Mutations in a minibinder against a DUF1934 domain protein

A loop phenylalanine stands out at this site on the DUF1934 domain-containing protein from a Clostridiaceae bacterium, beside a group of largely hydrophobic strands. The structures and binding effects described here are computational predictions, not measurements.

Target sequence: MIKVNIRISSNFQERPDAISSGTFEMKDGQHILQWFQLPEKDEPFGAQYILTYKIGSGILDISRTGNVVSKMRFCSGARTRGELATPEGCFELEIYTHLLVVPDGPNDEAHLVYDLTFLGQEPMRNELRIFLTKNDDEN

Starting binder, 72 residues: PEIYRVDVFGQPREDGNTIYILALVYTEDGKPFLALIEYDKKTGKYTIYIYSSKGPVEKYITEDIDFKLRLL

Computed backbone of the complex, before any changes:
């Protein structure tokens, strides 16, 4: 388990990159990136994120636990399922992944381009980059 | 209900005069709601459709939204 600094960039204009700390691990045929978002007013217990890539499968899962729970599956060139749970209900999202690049170490980048569709409406295109740098806290 | 925060799930998608945004909207008590937001480029107004598992529950119109990034 390797400590990493995480910078999340989106192509959503006028939004600053999100900065966090987490861990990168290669275990049981999977790459696992985990980070915790500290508590905020609308997230009093914070949120845990887990990114899991099954080596050889082409499948990337991103999950969140907290006040909002989500599970999003990405597979390049495929339609997959996303789930979102709020206090008001559970919702299904359709995901189509155009680009899926996963990190291969603690100094690397994830790069996703995908469409989200809710209730068959117009798809929303998203591009995410997750930059990992090894946190060299030595001792 | 007063909307305190809007977290978008990605880049808004344009179709003609309308921009579509899938988001979580938060009321002042911190409760999150899944919402579809439509921006009318001619009027400069946002229409927010708030959803429960039973479908759309509430419609809200505003000109002032402060968006934040949300990882899915």
């Amino acid at each position: 388990m390797i400590k990493v600094n995480i910078r999340i960039s989106s192509n959503f204009q006028e939004r600053p990159d999100a900065i966090s700390s987490g861990t990168f691990e290669m275990k049981d045929g999977q790459h696992i990136l985990q980070w915790f978002q500290l508590p905020e007013k609308d997230e009093p217990f914070g949120a845990q994120y887990i990114l899991t890539y099954k080596i050889g499968s082409g499948i990337l899962d991103i999950s969140r636990t907290g006040n909002v729970v989500s599970k999003m599956r990405f597979c390049s060139g495929a339609r997959t399922r996303g789930e979102l749970a709020t206090p008001e209900g559970c919702f299904e999202l359709e995901i189509y992944t155009h680009l899926l690049v996963v990190p291969d170490g603690p100094n690397d980048e994830a790069h996703l381009v995908y469409d989200l569709t809710f209730l068959g409406q117009e798809p929303m295109r998203n591009e995410l980059r997750i930059f990992l740098t090894k946190n060299d806290d030595e001792n | 209900p007063e909307i305190y925060r809007v977290d978008v799930f990605g880049q808004p998608r344009e179709d003609g005069n309308t921009i579509y945004i899938l988001a979580l909207v938060y009321t002042e008590d911190g409760k999150p709601f899944l919402a579809l937001i439509e921006y009318d480029k001619k009027t400069g107004k946002y229409t927010i459709y708030i959803y429960s598992s039973k479908g759309p529950v509430e419609k809200y119109i505003t000109e002032d939204i402060d968006f934040k990034l949300r990882l899915l």

Each mutant is made from the best design so far, called the template. Mutated residues are the binder's, and their contact partners are the target's.

The first mutant combines glycine 10 to leucine, in strand 1, with leucine 34 to tyrosine, in strand 4. Gly10 only grazes the target, while Leu34 packs against Leu84, Phe91 and Phe118. This variant is predicted to bind less strongly, and it yields no reliable pose. Crowding at position 10 or a hydroxyl in the hydrophobic patch could be responsible.

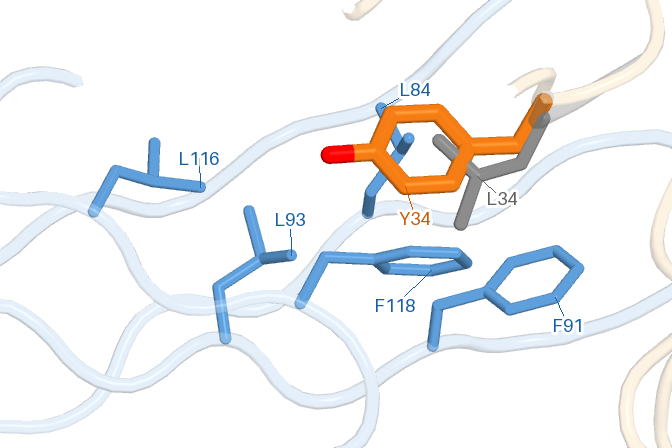
Leucine 34 to tyrosine near target Leu84, Phe91 and Phe118, with the old side chain gray, the new one orange and target residues blue. Here and below, any dashes link polar atoms that lie close in one sampled model; the text counts only contacts that most of the models share.

Leucine 72 to proline alters the C-terminal residue, which touches Met72, Tyr114 and Leu116 and has a backbone hydrogen bond to Ser70. Judged against the template, it confers little change in predicted binding and is not kept. Proline retains Ser70 and Met72, which may be the contacts that matter most here.

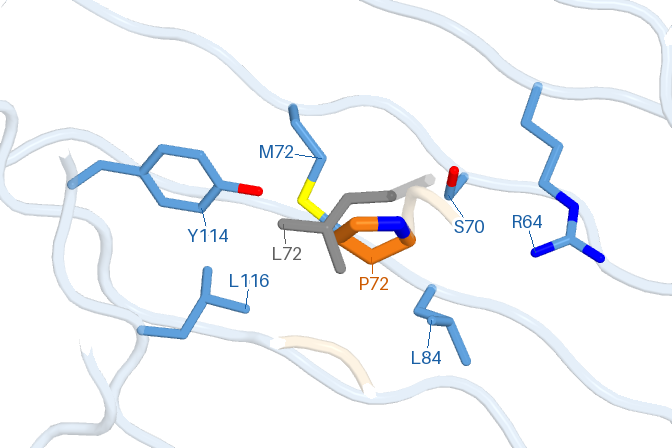
Leucine 72 to proline near target Ser70, Met72, Tyr114 and Leu116.

Valine 8 to leucine, in strand 1, is paired with glutamine 11 to aspartate, in the following loop. Val8 rests on Phe12, and Gln11 hydrogen-bonds to Asn11 and the Arg125 backbone. The pair is expected to leave binding about unchanged, and the template stands. Leu8 loses Phe12 and Asp11 picks it up, perhaps in compensation.

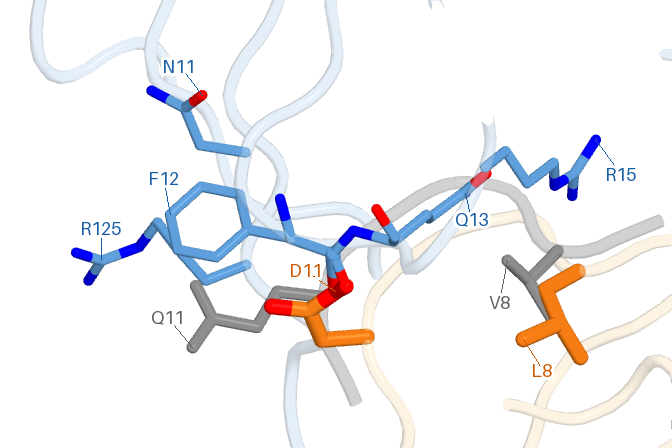
Valine 8 to leucine and glutamine 11 to aspartate near target Asn11, Phe12 and Arg125.

Serine 52 to threonine and leucine 69 to tyrosine change two loop residues with little contact, the former near Glu88 and Phe91, the latter near Ser10 and Arg15. The variant is predicted to bind more strongly and becomes the template. Thr52 packs against Glu88, and Tyr69 against Ser10, Phe12 and Arg15. Both larger side chains plausibly fill gaps, though their contributions cannot be separated.

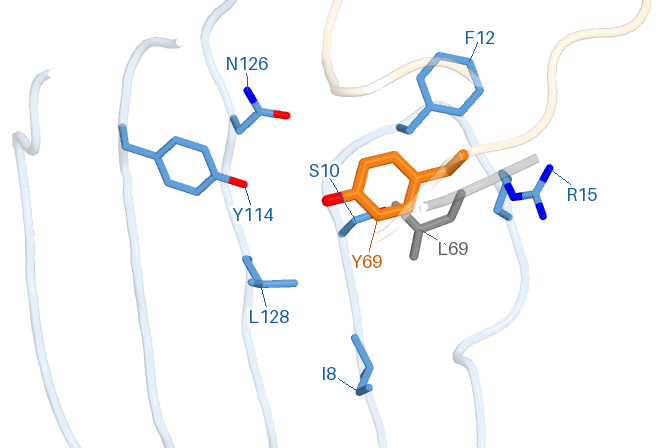
Leucine 69 to tyrosine near target Ser10, Phe12 and Arg15.

Phenylalanine 9 to serine, in strand 1, accompanies threonine 52 to valine. The original residues contact Leu84 and Glu88, respectively. Relative to the template, predicted binding is diminished. The binder adopts a different pose in which neither new residue makes much contact, possibly because the aromatic anchor is gone.

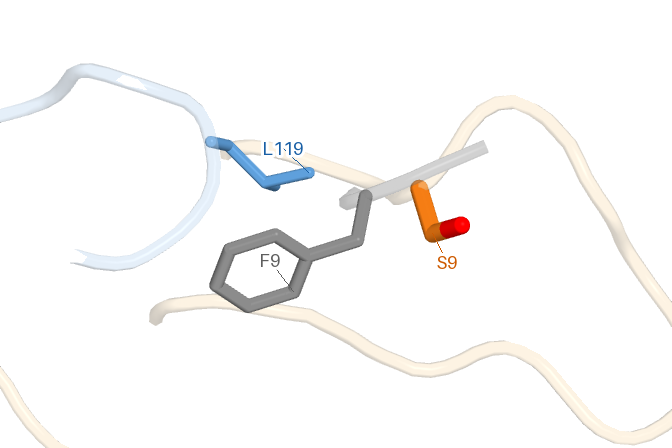
Phenylalanine 9 to serine near target Leu119, with the old binder laid onto the new pose.

Glutamine 11 to leucine is combined with proline 32 to serine, in strand 4. Gln11 pairs with the Arg125 backbone, and Pro32 lies against Val68 and Pro87. These mutations are expected to weaken binding. Leu11 keeps the backbone bond and touches Asn11. Ser32 gains a backbone hydrogen bond to Thr86 but gives up both nonpolar contacts, a possible cause.

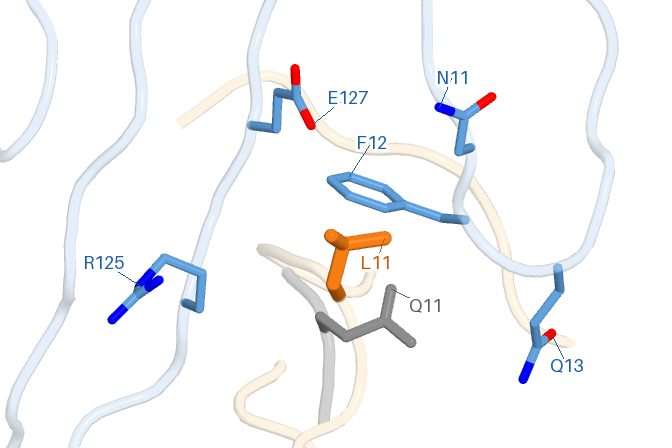
Glutamine 11 to leucine near target Asn11, Phe12 and Arg125.

Proline 12 to arginine replaces a loop residue touching Phe12, and leucine 24 to phenylalanine a strand 3 residue touching Val68. The variant is predicted to bind about as strongly and is not retained. Arg12 reaches Glu122 and Met124, while Phe24 adds Leu84 and Thr86. Why the added contacts bring no benefit is unclear.

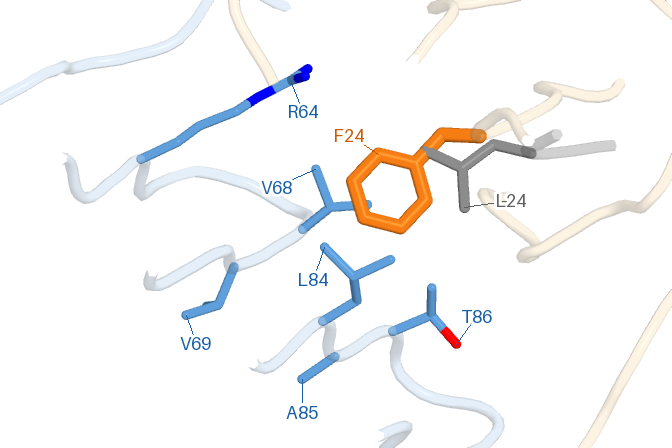
Leucine 24 to phenylalanine near target Val68, Leu84 and Thr86.

Phenylalanine 9 to arginine, made alone, replaces the ring that lies on Leu84. Compared with the template, it diminishes modelled binding. Arg9 only brushes Asn126, and binder Val8, Leu34 and Leu72 each lose a hydrophobic contact. As with serine, a polar side chain seems a poor substitute here.

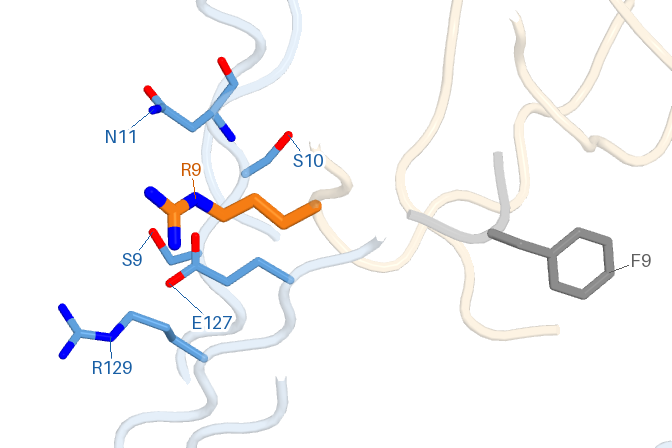
Phenylalanine 9 to arginine near target Ser9, Asn11 and Glu127, with the old binder laid onto the new pose.

Valine 8 to leucine returns as a single mutation, again at the Phe12 contact. It is expected to weaken binding. Leu8 scarcely reaches Phe12, and binder Tyr69 loses Ser10. Leucine packs poorly in both mutants that carry it, suggesting that the shorter, branched valine fits better.

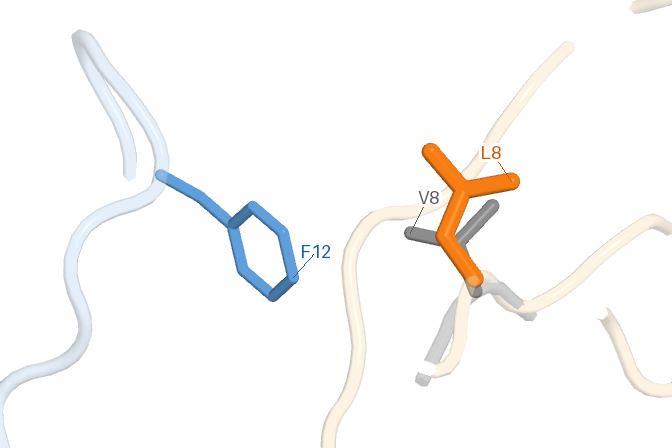
Valine 8 to leucine beside target Phe12.

Glycine 10 to serine is paired with isoleucine 21 to tyrosine, in strand 3. Gly10 has a backbone hydrogen bond to Asn126, and Ile21 hardly touches Met124. The variant is computed to bind more strongly, and both mutations are carried forward. Ser10 packs against Met124, and Tyr21 adds another ring beside Phe12. Either contact could explain the gain.

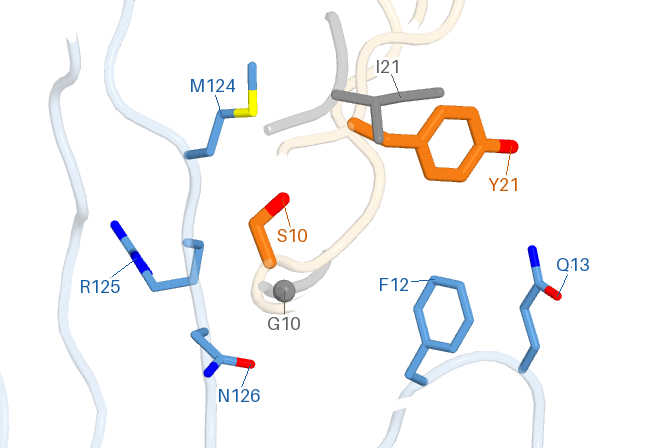
Glycine 10 to serine and isoleucine 21 to tyrosine near target Phe12, Met124 and Asn126.

Arginine 5 to valine changes a strand 1 residue that forms a salt bridge with Glu43. Judged against the template, it reduces predicted binding. Val5 has no stable partner, presumably lacking both the reach and the charge to engage this acidic loop.

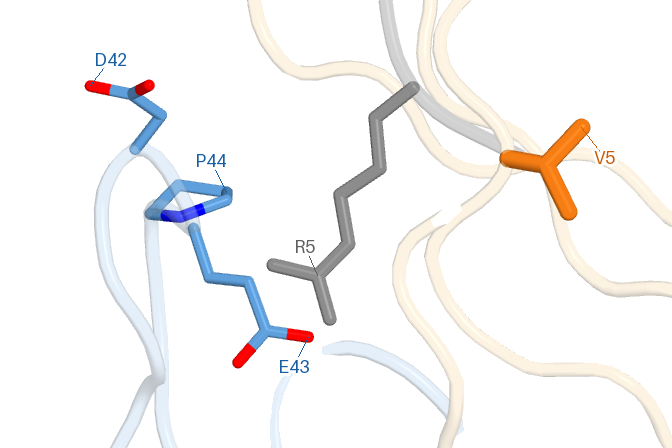
Arginine 5 to valine near target Asp42, Glu43 and Pro44.

Proline 32 to isoleucine revisits the contact with Val68 and Pro87. The mutation is expected to strengthen binding and joins the template. Ile32 packs against Val68 and Thr86 and forms a backbone hydrogen bond to Thr86. Unlike proline it has an amide hydrogen to donate, and unlike serine it preserves nonpolar packing, a combination that likely accounts for the gain.

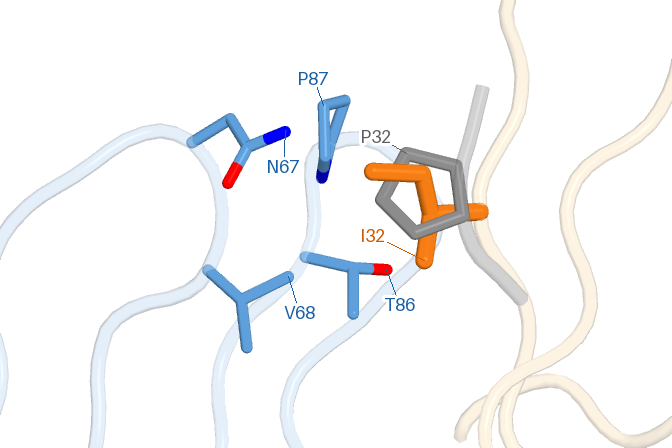
Proline 32 to isoleucine near target Val68, Thr86 and Pro87.

Leucine 36 to glutamine, in strand 4, comes with leucine 72 to threonine. Leu36 grazes Gln121, while Leu72 contacts Ser70, Met72 and Leu84. This variant is predicted to bind less strongly. Gln36 hydrogen-bonds to Gln121, but Thr72 keeps only the backbone bond to Ser70. Losing the Met72 contact, which proline preserved, may be the cost.

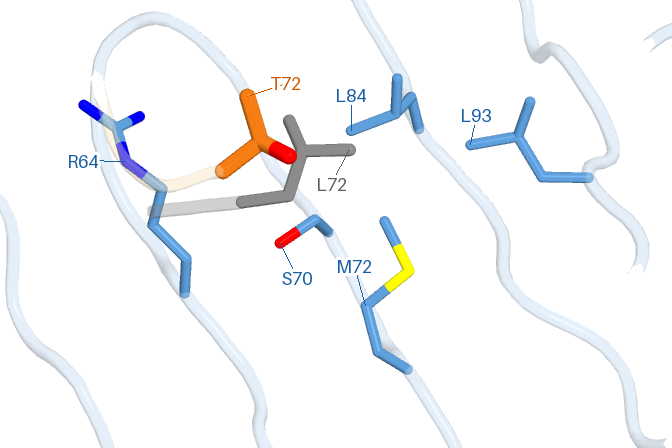
Leucine 72 to threonine near target Ser70, Met72 and Leu84.

Arginine 13 to histidine, in strand 2, is joined by tyrosine 51 to methionine, in strand 5. Arg13 lies along Glu122 and Met124, and Tyr51 covers Phe118 and Leu119. Relative to the template, computed binding declines. His13 makes only glancing contact and Met51 keeps just Phe118, so lost packing at either position could be responsible.

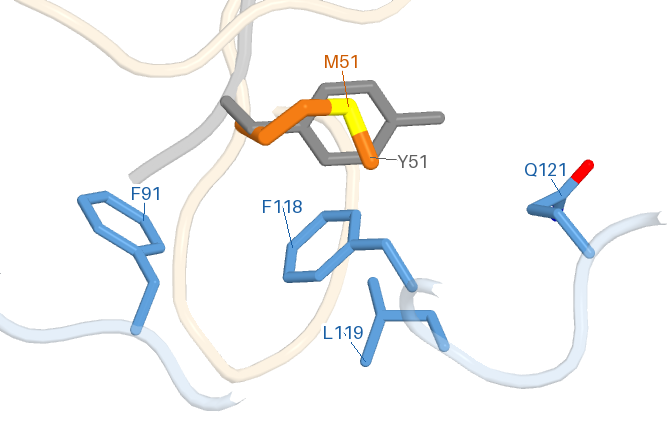
Tyrosine 51 to methionine near target Phe91, Phe118 and Leu119.

Glutamine 11 to glycine removes a side chain at a position touching Asn11, Arg125 and Asn126. It is expected to strengthen binding, and it enters the template. Gly11 makes backbone hydrogen bonds to Asn11 and Asn126, and binder Ser10 now also bonds to Asn126. Glycine's flexibility may let the loop settle in a way that aspartate and leucine do not.

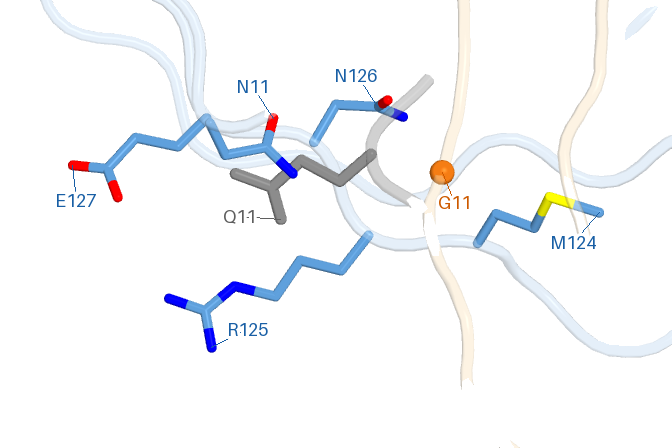
Glutamine 11 to glycine near target Asn11, Arg125 and Asn126.

Tyrosine 20 to valine, in strand 3, accompanies isoleucine 32 to arginine. Tyr20 has marginal contact with Met124, and Ile32 engages Val68 and Thr86. The variant is predicted to bind less strongly. Val20 packs against Met124, while Arg32 makes backbone hydrogen bonds to Thr86 and Glu88 but, like serine, loses Val68. That loss may contribute, as may binder Val8 and Tyr21 parting from Phe12.

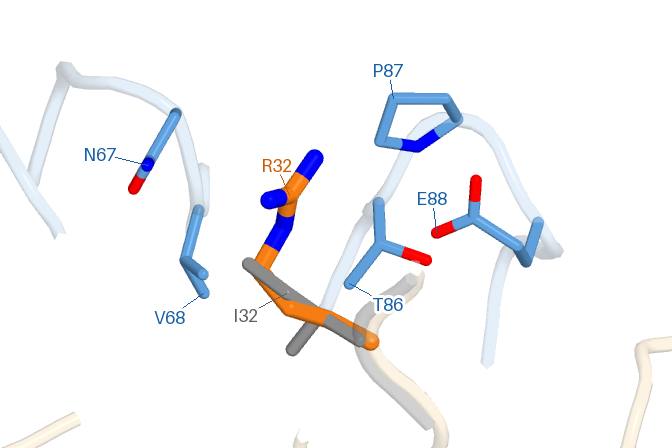
Isoleucine 32 to arginine near target Val68, Thr86 and Glu88.

The best design is the Gly11 template, which also carries Ser10, Tyr21, Ile32, Thr52 and Tyr69. It is predicted to bind far better than the starting design, with a confidently modelled interface.

Final binder sequence: PEIYRVDVFSGPREDGNTIYYLALVYTEDGKIFLALIEYDKKTGKYTIYIYTSKGPVEKYITEDIDFKYRLL

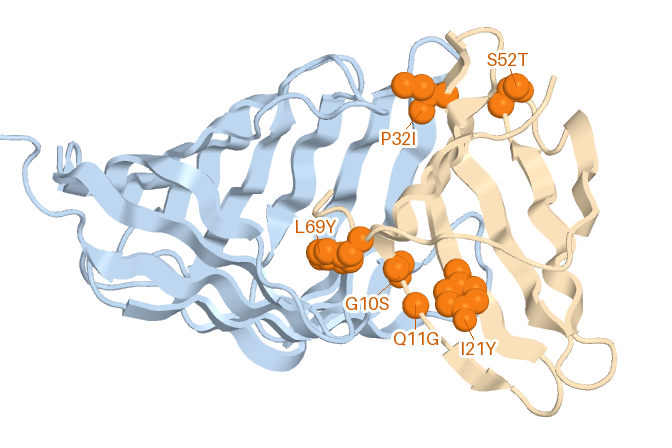
The final complex, with the target pale blue, the binder pale orange and side chains that differ from the start as orange spheres.

The predictions favor nonpolar or aromatic side chains at binder positions 9, 34 and 51, over target Leu84, Phe91 and Phe118, and a nonpolar C-terminus on Met72. They favor surrounding target Phe12 with binder Val8, Tyr21 and Tyr69, although each tyrosine arrived with a second mutation. Position 32 does best with a hydrophobic residue that can also hydrogen-bond to Thr86, position 5 with arginine facing the acidic loop, and positions 10 and 11 with serine and glycine bonding to Asn126. The changes to avoid, by the same predictions, are polar residues at 9, leucine at 8 and loss of the charge at 5. Paired mutants argue more tentatively against polar side chains at 32, 34 and 72 and bulk at 10.